# A nanobody against a YCII-related protein, mutation by mutation

We start with a 125-residue nanobody that rests its binding loops against a helix and the neighbouring strands of its target, a YCII-related domain-containing protein from Pseudomonadota. Every structure and effect we discuss is a prediction, and no binding measurements are involved.

Here is the target: MKYLILIYGAESDWADLSPERAAEIMGAYGAYTEKLQAAGVFVAGDELDAVATAKSVRGVGGTQVVDGPFVDTKESLGGYYLIECATEAEALNWAKQAPTMLHGGGVELRPVMVR

And here is the starting design: QVQLVETGGGLVQAGGSLRLSCAASGRTSRPKVMAWFRQAPGTEREFVALIYEFEKGEYADSVKGRFVISRDNDKNMAYLQMNSLKSEDTAIYYCGAQLSFMGGLPGSPGGVDYWGQGTQVTVSS

The two are predicted to dock like this:
Amino acid sequence: MKYLILIYGAESDWADLSPERAAEIMGAYGAYTEKLQAAGVFVAGDELDAVATAKSVRGVGGTQVVDGPFVDTKESLGGYYLIECATEAEALNWAKQAPTMLHGGGVELRPVMVR
Amino acid sequence: QVQLVETGGGLVQAGGSLRLSCAASGRTSRPKVMAWFRQAPGTEREFVALIYEFEKGEYADSVKGRFVISRDNDKNMAYLQMNSLKSEDTAIYYCGAQLSFMGGLPGSPGGVDYWGQGTQVTVSS
């Protein structure tokens, strides 16, 4: 079964990090990624570009293109993982290990529909 | 895609200095990490130094105090100043770029998204 781990945070909190703190966060995410890979549950994952680069497309036929994220909130989507594991309990355990506490924000665990 | 091109390699006497440069060409976002690795014949590629986007450098123990890494974020350039060179420093030096903190541990070959072709550094006694 596949699950998205959607990483949210405030970009302003990231912009003010000390070099030491930023290195700690990068190391924590690198270690987390390697742990997912070693456990055989990693399918995909990547960091998204700044929220300012987002475009939202709306309207019938996609005729409205608006700069910015679909939902304008303090905490924006900054990255994702796609994982595959046997149970939701296992997936939730992985989500709890995401190193969001180092920069604030959090993660959303979203199951991918089983067909 | 992205190409990384290393320059500045060559032949130098022990105790001498060289400065390597790595230029990213093509369309790319600013790398989170730029790094140098090296490989001597019959060995695995080994970590030398890395520098984060926020300009903090980290070094392998074997080069601490002798090598200095720096970068120019506006030009997507990384530099490796190599001082007090030893014969053990003889290797092909590779530049690597890591575009995302989610790709693996900084300083791990597995975290590198793009590699350069390498430049030879030869230290003679």
């Amino acid at each position: 079964m596949k699950y998205l781990i959607l990483i949210y945070g405030a970009e302003s909190d990231w912009a003010d990090l000390s070099p030491e703190r930023a290195a700690e966060i990068m190391g924590a995410y690198g270690a987390y990624t390697e742990k997912l890979q070693a456990a055989g549950v990693f399918v995909a994952g990547d960091e998204l570009d700044a929220v300012a680069t987002a475009k939202s497309v709306r309207g019938v036929g996609g005729t409205q293109v608006v700069d910015g994220p679909f939902v304008d909130t303090k905490e924006s989507l900054g990255g994702y993982y796609l994982i595959e594991c046997a149970t939701e309990a296992e997936a939730l355990n992985w989500a709890k290990q995401a190193p969001t506490m180092l920069h604030g924000g959090g993660v959303e665990l979203r199951p991918v529909m089983v067909r | 895609q992205v190409q990384l091109v290393e320059t500045g390699g060559g032949l130098v006497q022990a105790g001498g200095s060289l400065r390597l440069s790595c230029a990213a060409s093509g369309r790319t976002s600013r790398p989170k990490v730029m790094a140098w690795f090296r490989q001597a014949p019959g060995t695995e590629r080994e970590f030398v130094a890395l520098i984060y986007e926020f300009e903090k450098g980290e070094y392998a123990d074997s080069v601490k105090g002798r090598f200095v890494i720096s970068r120019d974020n506006d030009k997507n350039m990384a530099y490796l100043q190599m001082n007090s060179l030893k014969s053990e420093d003889t290797a092909i030096y590779y530049c690597g770029a890591q575009l995302s903190f989610m790709g693996g541990l900084p300083g791990s070959p597995g975290g590198v998204d793009y590699w350069g072709q390498g430049t030879q550094v030869t230290v003679s006694s």

Numbering runs sequentially along each chain, without an antibody numbering scheme.

The binder's K32 and V33, in CDR1, lie against the target's M26, and K32 forms a salt bridge with the target's E47. In CDR2, Y52 and F54 cover the helix around the target's A23. CDR3 spans helix and strands, with M102 reaching the target's I7, Y80 and Y81. Each step mutates the best design so far, and mutations always refer to the binder.

## L105Y

We begin in CDR3 with L105Y, which is predicted to be very harmful. The leucine lies along the target's helix at G27, G30, A31 and E34. With tyrosine, the nanobody has no reliable placement. Those small target residues let the loop come close, and a large ring may not fit. We keep the starting design.

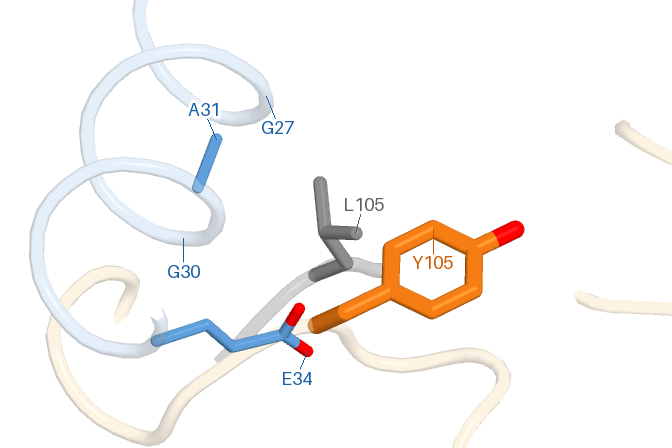
L105Y beside the target's G27, G30, A31 and E34, with the old side chain gray, the new one orange and target residues blue. Here and below, any dashes link polar atoms that lie close in one sampled model; only those that persist from model to model count as bonds in the text.

## M102E

The next mutation, M102E, is also predicted to be very harmful. Methionine sits against the target's I7, Y80 and Y81, and beside D46 and E47. Glutamate leaves the binding mode uncertain, plausibly because it brings a negative charge into a partly hydrophobic site that is already acidic. Methionine stays.

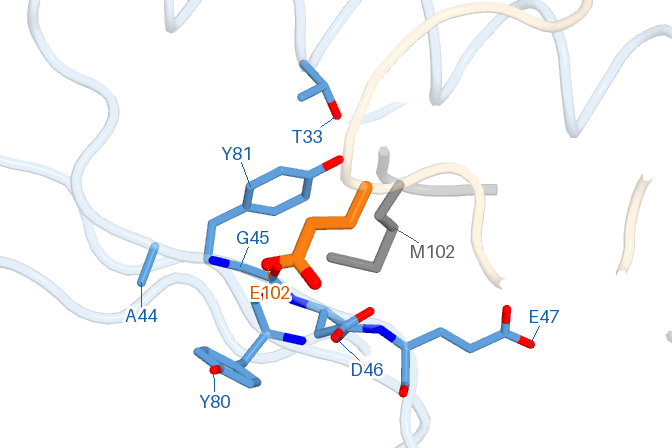
M102E, laid onto the earlier design's pose, near the target's D46, E47, Y80 and Y81.

## E53S and F101I

Together, E53S in CDR2 and F101I in CDR3 are predicted to be helpful. Position 53 has no lasting contact before or after. Isoleucine keeps the phenylalanine's contacts with the target's M26, Y29 and E47, and adds a backbone hydrogen bond to E47, while the binder's M102 leaves Y80. A smaller hydrophobic side chain may let the backbone settle better, but we cannot divide the credit. Both mutations carry forward.

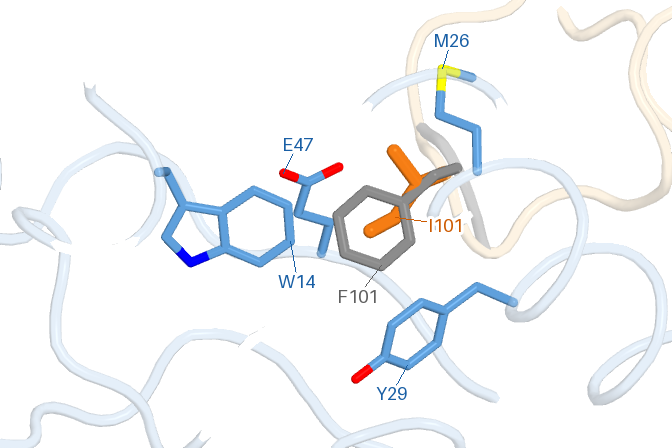
F101I among the target's W14, M26, Y29 and E47.

## S100A

For S100A, in CDR3, the predicted effect is harmful. Serine donates a hydrogen bond to the target's D46, whereas alanine has no hydroxyl and only grazes it. The binder's F54 gains contact with the target's M26, and M102 loses Y29. The missing hydrogen bond is a likely cost in this arrangement, and serine remains.

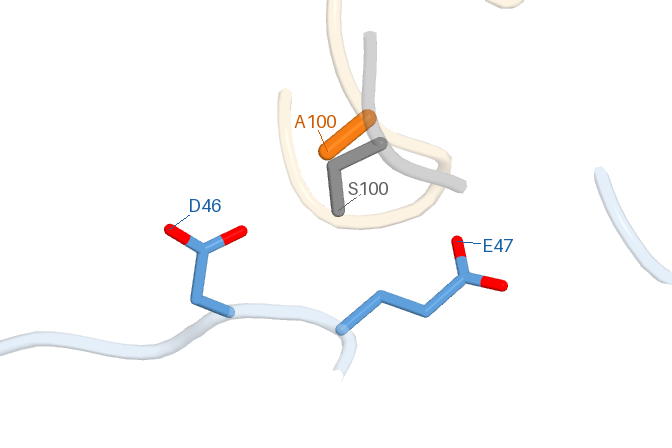
S100A next to the target's D46 and E47.

## G104L

Now take G104L, further along CDR3, which is predicted to be very harmful. Glycine just brushes the target's G30, T33 and E34. With leucine, no convincing complex emerges. Glycine permits backbone angles that leucine disfavors, so the loop as it stands may need that freedom. The mutation is dropped.

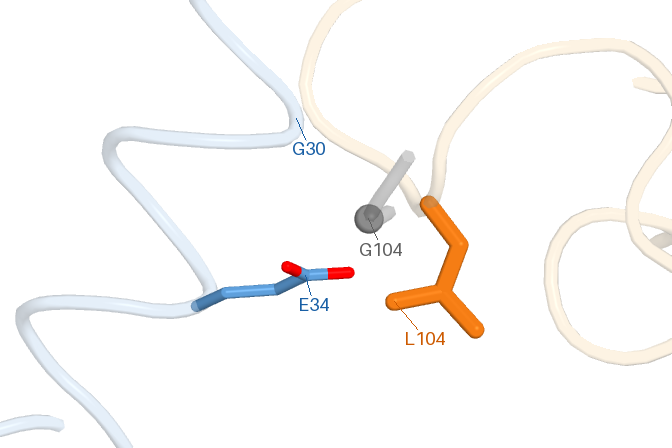
G104L facing the target's G30 and E34.

## Q98R

At the base of CDR3, Q98R is predicted to be helpful. Glutamine has no consistent contact, while the longer arginine reaches the target's M26, presumably using its hydrocarbon stem.

The surroundings shift too. The binder's R27 forms a salt bridge with the target's D49, F54 trades A22 for E20, and S100 now rests against E47. The binder's K32 loses its salt bridge, and Y52 leaves M26. The gain may reflect this whole adjustment, and Q98R joins the best design so far.

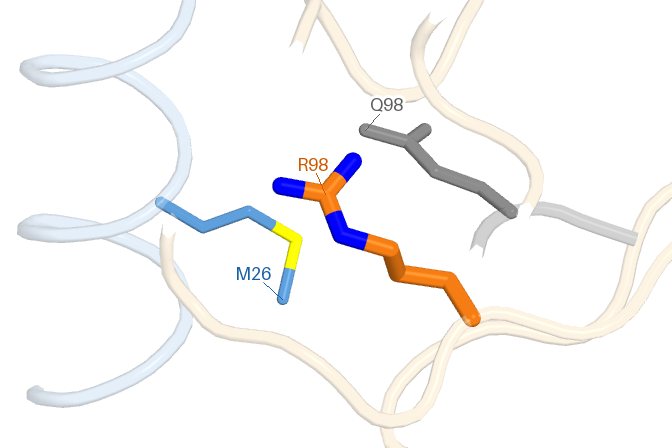
Q98R beside the target's M26.

## G104L with R98 in place

On this background, G104L is again predicted to be very harmful. The glycine skims only the target's G30, and leucine once more leaves the nanobody without a dependable position. Whatever the obstacle is, Q98R has not removed it, so glycine stays.

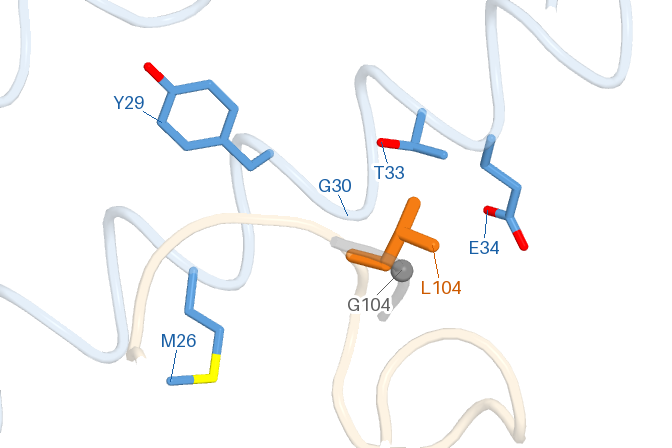
G104L, laid onto the earlier design's pose, near the target's Y29, G30, T33 and E34.

## M102F

Replacing methionine with phenylalanine, M102F, is predicted to be harmful. Methionine now contacts the target's I7, Y29, E47, G79 and Y81. The ring keeps most of these and the backbone hydrogen bond to E47, but exchanges Y81 for W14 and G78. The binder's R27 also loses its salt bridge. A flexible chain probably follows this pocket better than a rigid ring, and we retain methionine.

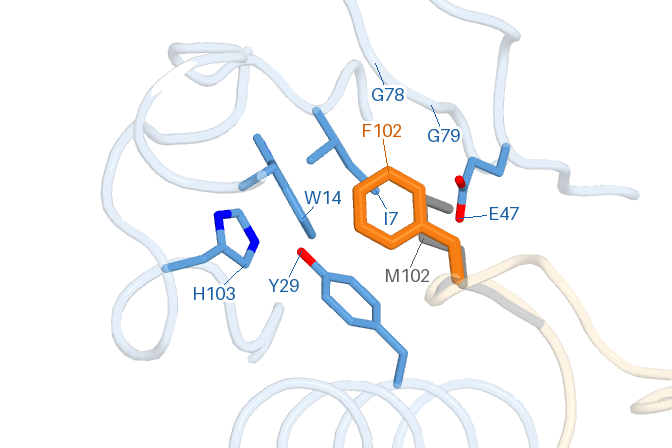
M102F among the target's I7, W14, Y29, E47 and G79.

## I101K and L105N

The CDR3 pair I101K and L105N is predicted to be very harmful. At this point the isoleucine nestles against the target's W14, I25 and Y29, and the leucine against G30 and E34. The variant has no well-defined pose. Burying a lysine could be costly, as could losing leucine's nonpolar surface, and either might be responsible. Neither is kept.

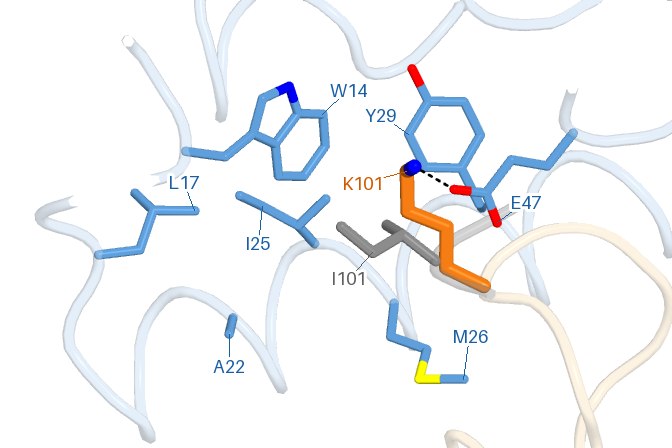
I101K near the target's W14, I25, M26 and Y29.

## Y52V and S100H

Combining Y52V in CDR2 with S100H in CDR3 is likewise predicted to be very harmful. Tyrosine covers the target's A23, and serine sits against E47. After the change, we have no trustworthy complex to inspect. Valine may fall short of the helix, or histidine may crowd the strand. Both are set aside.

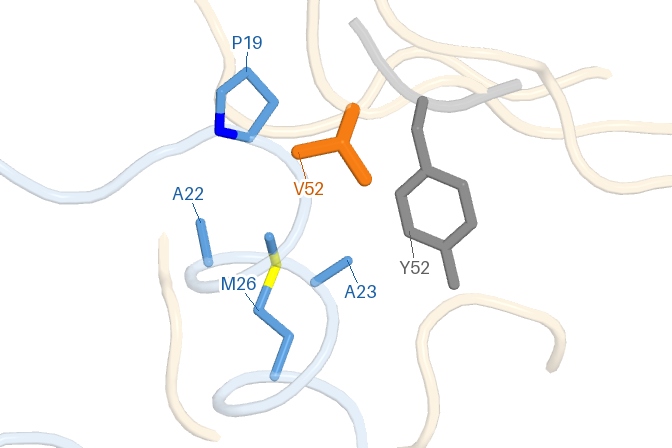
Y52V opposite the target's P19, A22, A23 and M26.

## G103K

What about G103K? This CDR3 mutation is predicted to be very harmful. The glycine's backbone hydrogen-bonds to the backbone of the target's G30, and also to T33. With lysine, the nanobody finds no clear seat. So close an approach probably leaves little room for a long side chain, even with the target's acidic D46 nearby. Glycine remains.

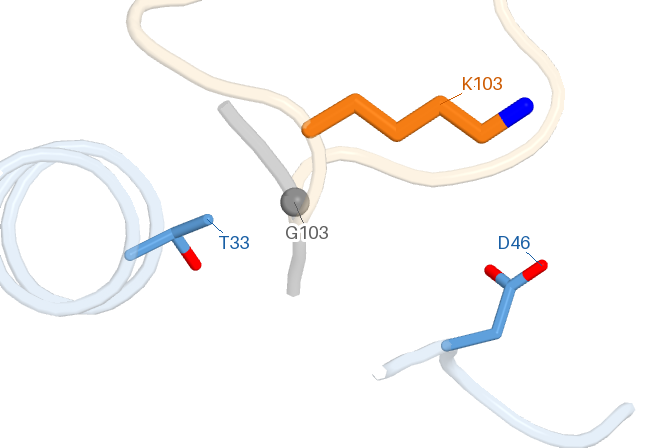
G103K near the target's T33 and D46.

## S100A with R98 in place

We return to S100A, and this time it is predicted to be helpful. Both serine and alanine rest against the target's E47, and the binder's R27 loses its salt bridge to D49, so the contacts do not explain the gain. Notice, though, that serine no longer has its hydrogen bond to D46, which may be why the hydroxyl is now dispensable. Alanine carries forward.

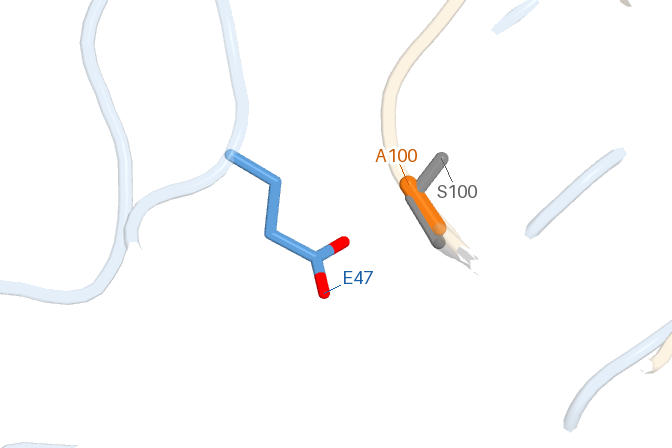
S100A against the target's E47.

## G104L with A100 in place

Here G104L is predicted to be harmful, though less severely than before. Where glycine only skims the target's G30, leucine now settles against T33, and the binder's R27 regains its salt bridge. These added contacts do not account for the decline; strain in the loop is one possibility. The best design so far keeps glycine.

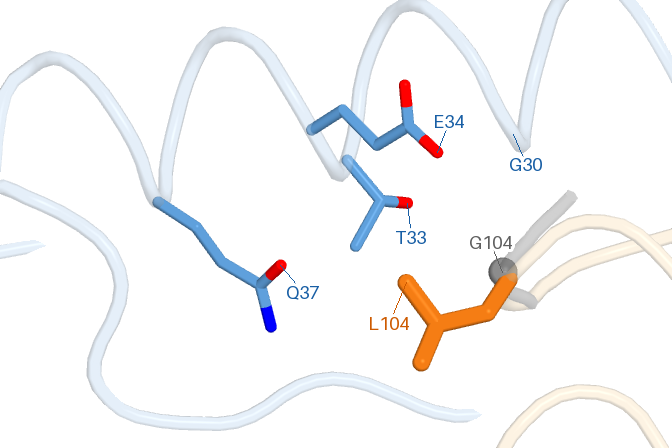
G104L beside the target's G30, T33, E34 and Q37.

## S53I and A100N

The predicted effect of S53I in CDR2 with A100N in CDR3 is very harmful. Serine lightly touches the target's P19, and alanine lies against E47. With both enlarged, the binding mode becomes uncertain. As with histidine, a larger residue at 100 may crowd the strand, but both were accompanied by another mutation. We discard the pair.

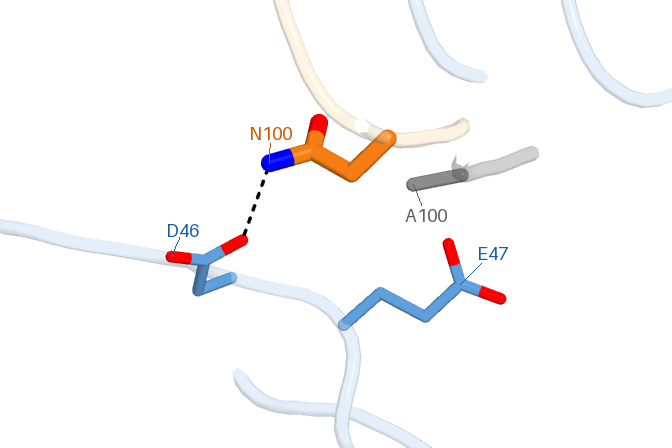
A100N next to the target's D46 and E47.

## G104L and L105P

Next, G104L comes with its neighbour L105P, and the pair is predicted to be helpful. Leucine at 104 extends from glycine's faint contact to reach the target's T33 and Q37. Proline keeps the old leucine's contacts with G30 and E34. The binder's R27 recovers its salt bridge, and I101 gains the target's M26.

G104L alone is harmful on this same background, so proline makes the difference, perhaps by fixing a loop shape that accommodates leucine. We do not know what L105P would do alone. Both mutations enter the best design so far.

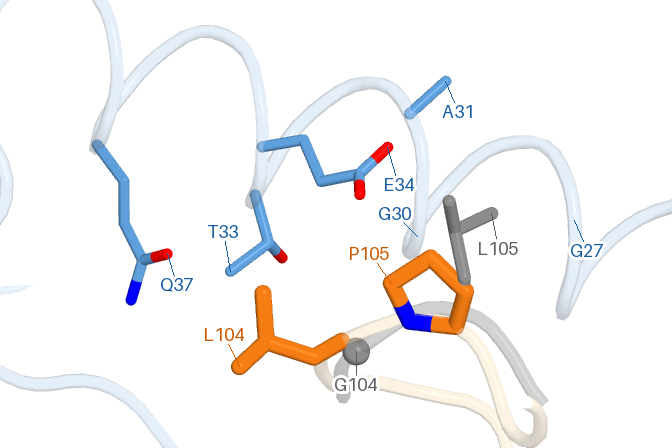
G104L and L105P along the target's G30, T33, E34 and Q37.

## V33I

In CDR1, the conservative mutation V33I is predicted to be harmful. Valine and isoleucine both touch the target's M26, but the binder's L104 loses contact with Q37. The extra carbon may nudge the nanobody enough to loosen that edge. Valine stays.

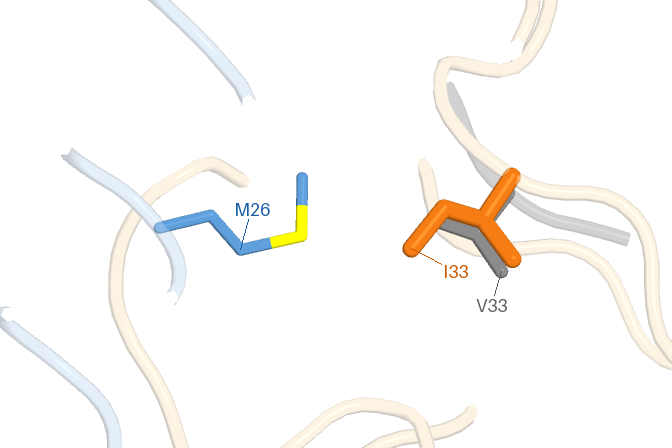
V33I against the target's M26.

## M102F with L104 and P105 in place

With the loop altered, M102F is still predicted to be harmful. Phenylalanine keeps methionine's contacts with the target's I7, Y29, E47 and G79, and gains W14, but gives up D46 and Y81. The binder's L104 also slips off Q37. Both phenylalanine variants lose Y81, which supports the idea that methionine fits better, and it remains.

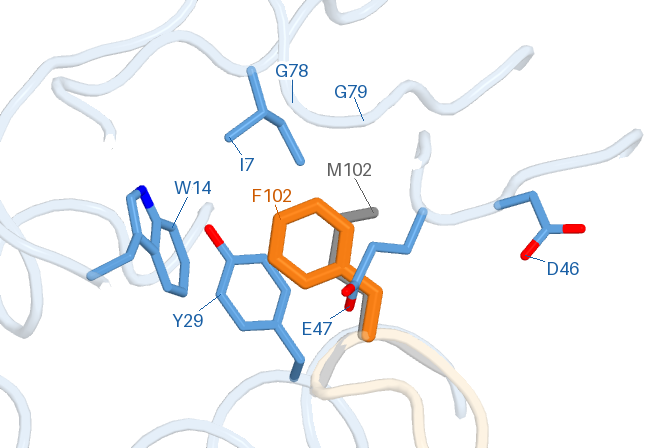
M102F among the target's I7, W14, Y29, D46 and E47.

## I101Y

The CDR3 mutation I101Y is predicted to be very harmful. Tyrosine keeps isoleucine's contacts with the target's W14, I25 and M26, along with the backbone hydrogen bond to E47, and adds packing against A22 and E47. Nothing in those contacts explains the loss. The ring may be too bulky, or its hydroxyl poorly accommodated. We keep isoleucine.

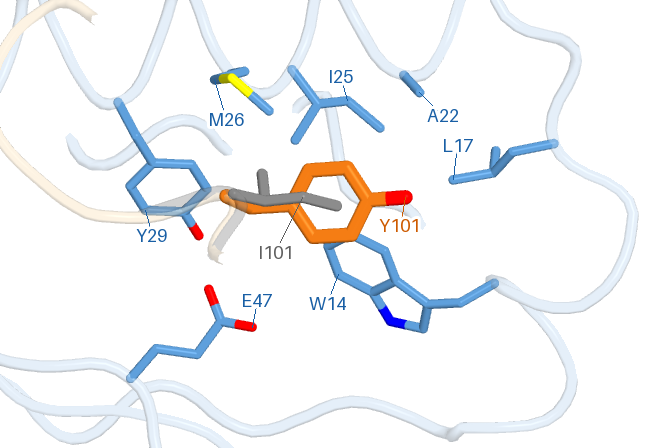
I101Y among the target's W14, A22, I25, M26 and E47.

## The resulting design

The best design overall carries E53S, Q98R, S100A, F101I, G104L and L105P. It is predicted to be a large improvement on the start, with a confidently modelled interface.

Its sequence is: QVQLVETGGGLVQAGGSLRLSCAASGRTSRPKVMAWFRQAPGTEREFVALIYSFEKGEYADSVKGRFVISRDNDKNMAYLQMNSLKSEDTAIYYCGARLAIMGLPPGSPGGVDYWGQGTQVTVSS

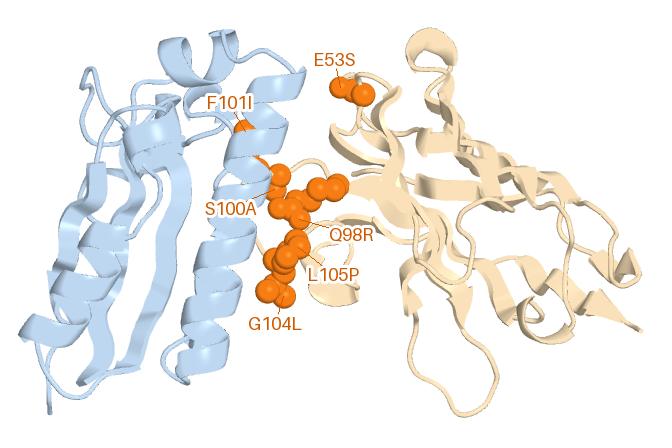
The final complex, with the target pale blue, the binder pale orange and side chains that differ from the start as orange spheres.

## What this target wants from a binder

The predictions favor a CDR3 that fits closely between the target's helix and strands. At its centre, binder position 101 suits a compact hydrophobic residue, isoleucine, against the target's W14, I25 and M26. Position 102 suits a flexible one, methionine, reaching I7, Y29 and Y81. Both hydrogen-bond to the target's E47 through their backbones.

Along the helix, the predictions favor glycine at binder position 103, and leucine at 104 only with proline at 105. Position 100 does best small: serine while it bonds to the target's D46, and alanine once that bond is gone. The binder's R98 joins K32, V33 and P106 around the target's M26, while Y52 and F54 cover the helix near A23. The salt bridge from the binder's R27 comes and goes without tracking the outcomes.

The predictions argue against tyrosine at 101 or 105, phenylalanine or glutamate at 102, lysine at 103, and isoleucine at 33. They also show that added contacts need not mean a better design, and that a mutation's effect can reverse when its neighbours change.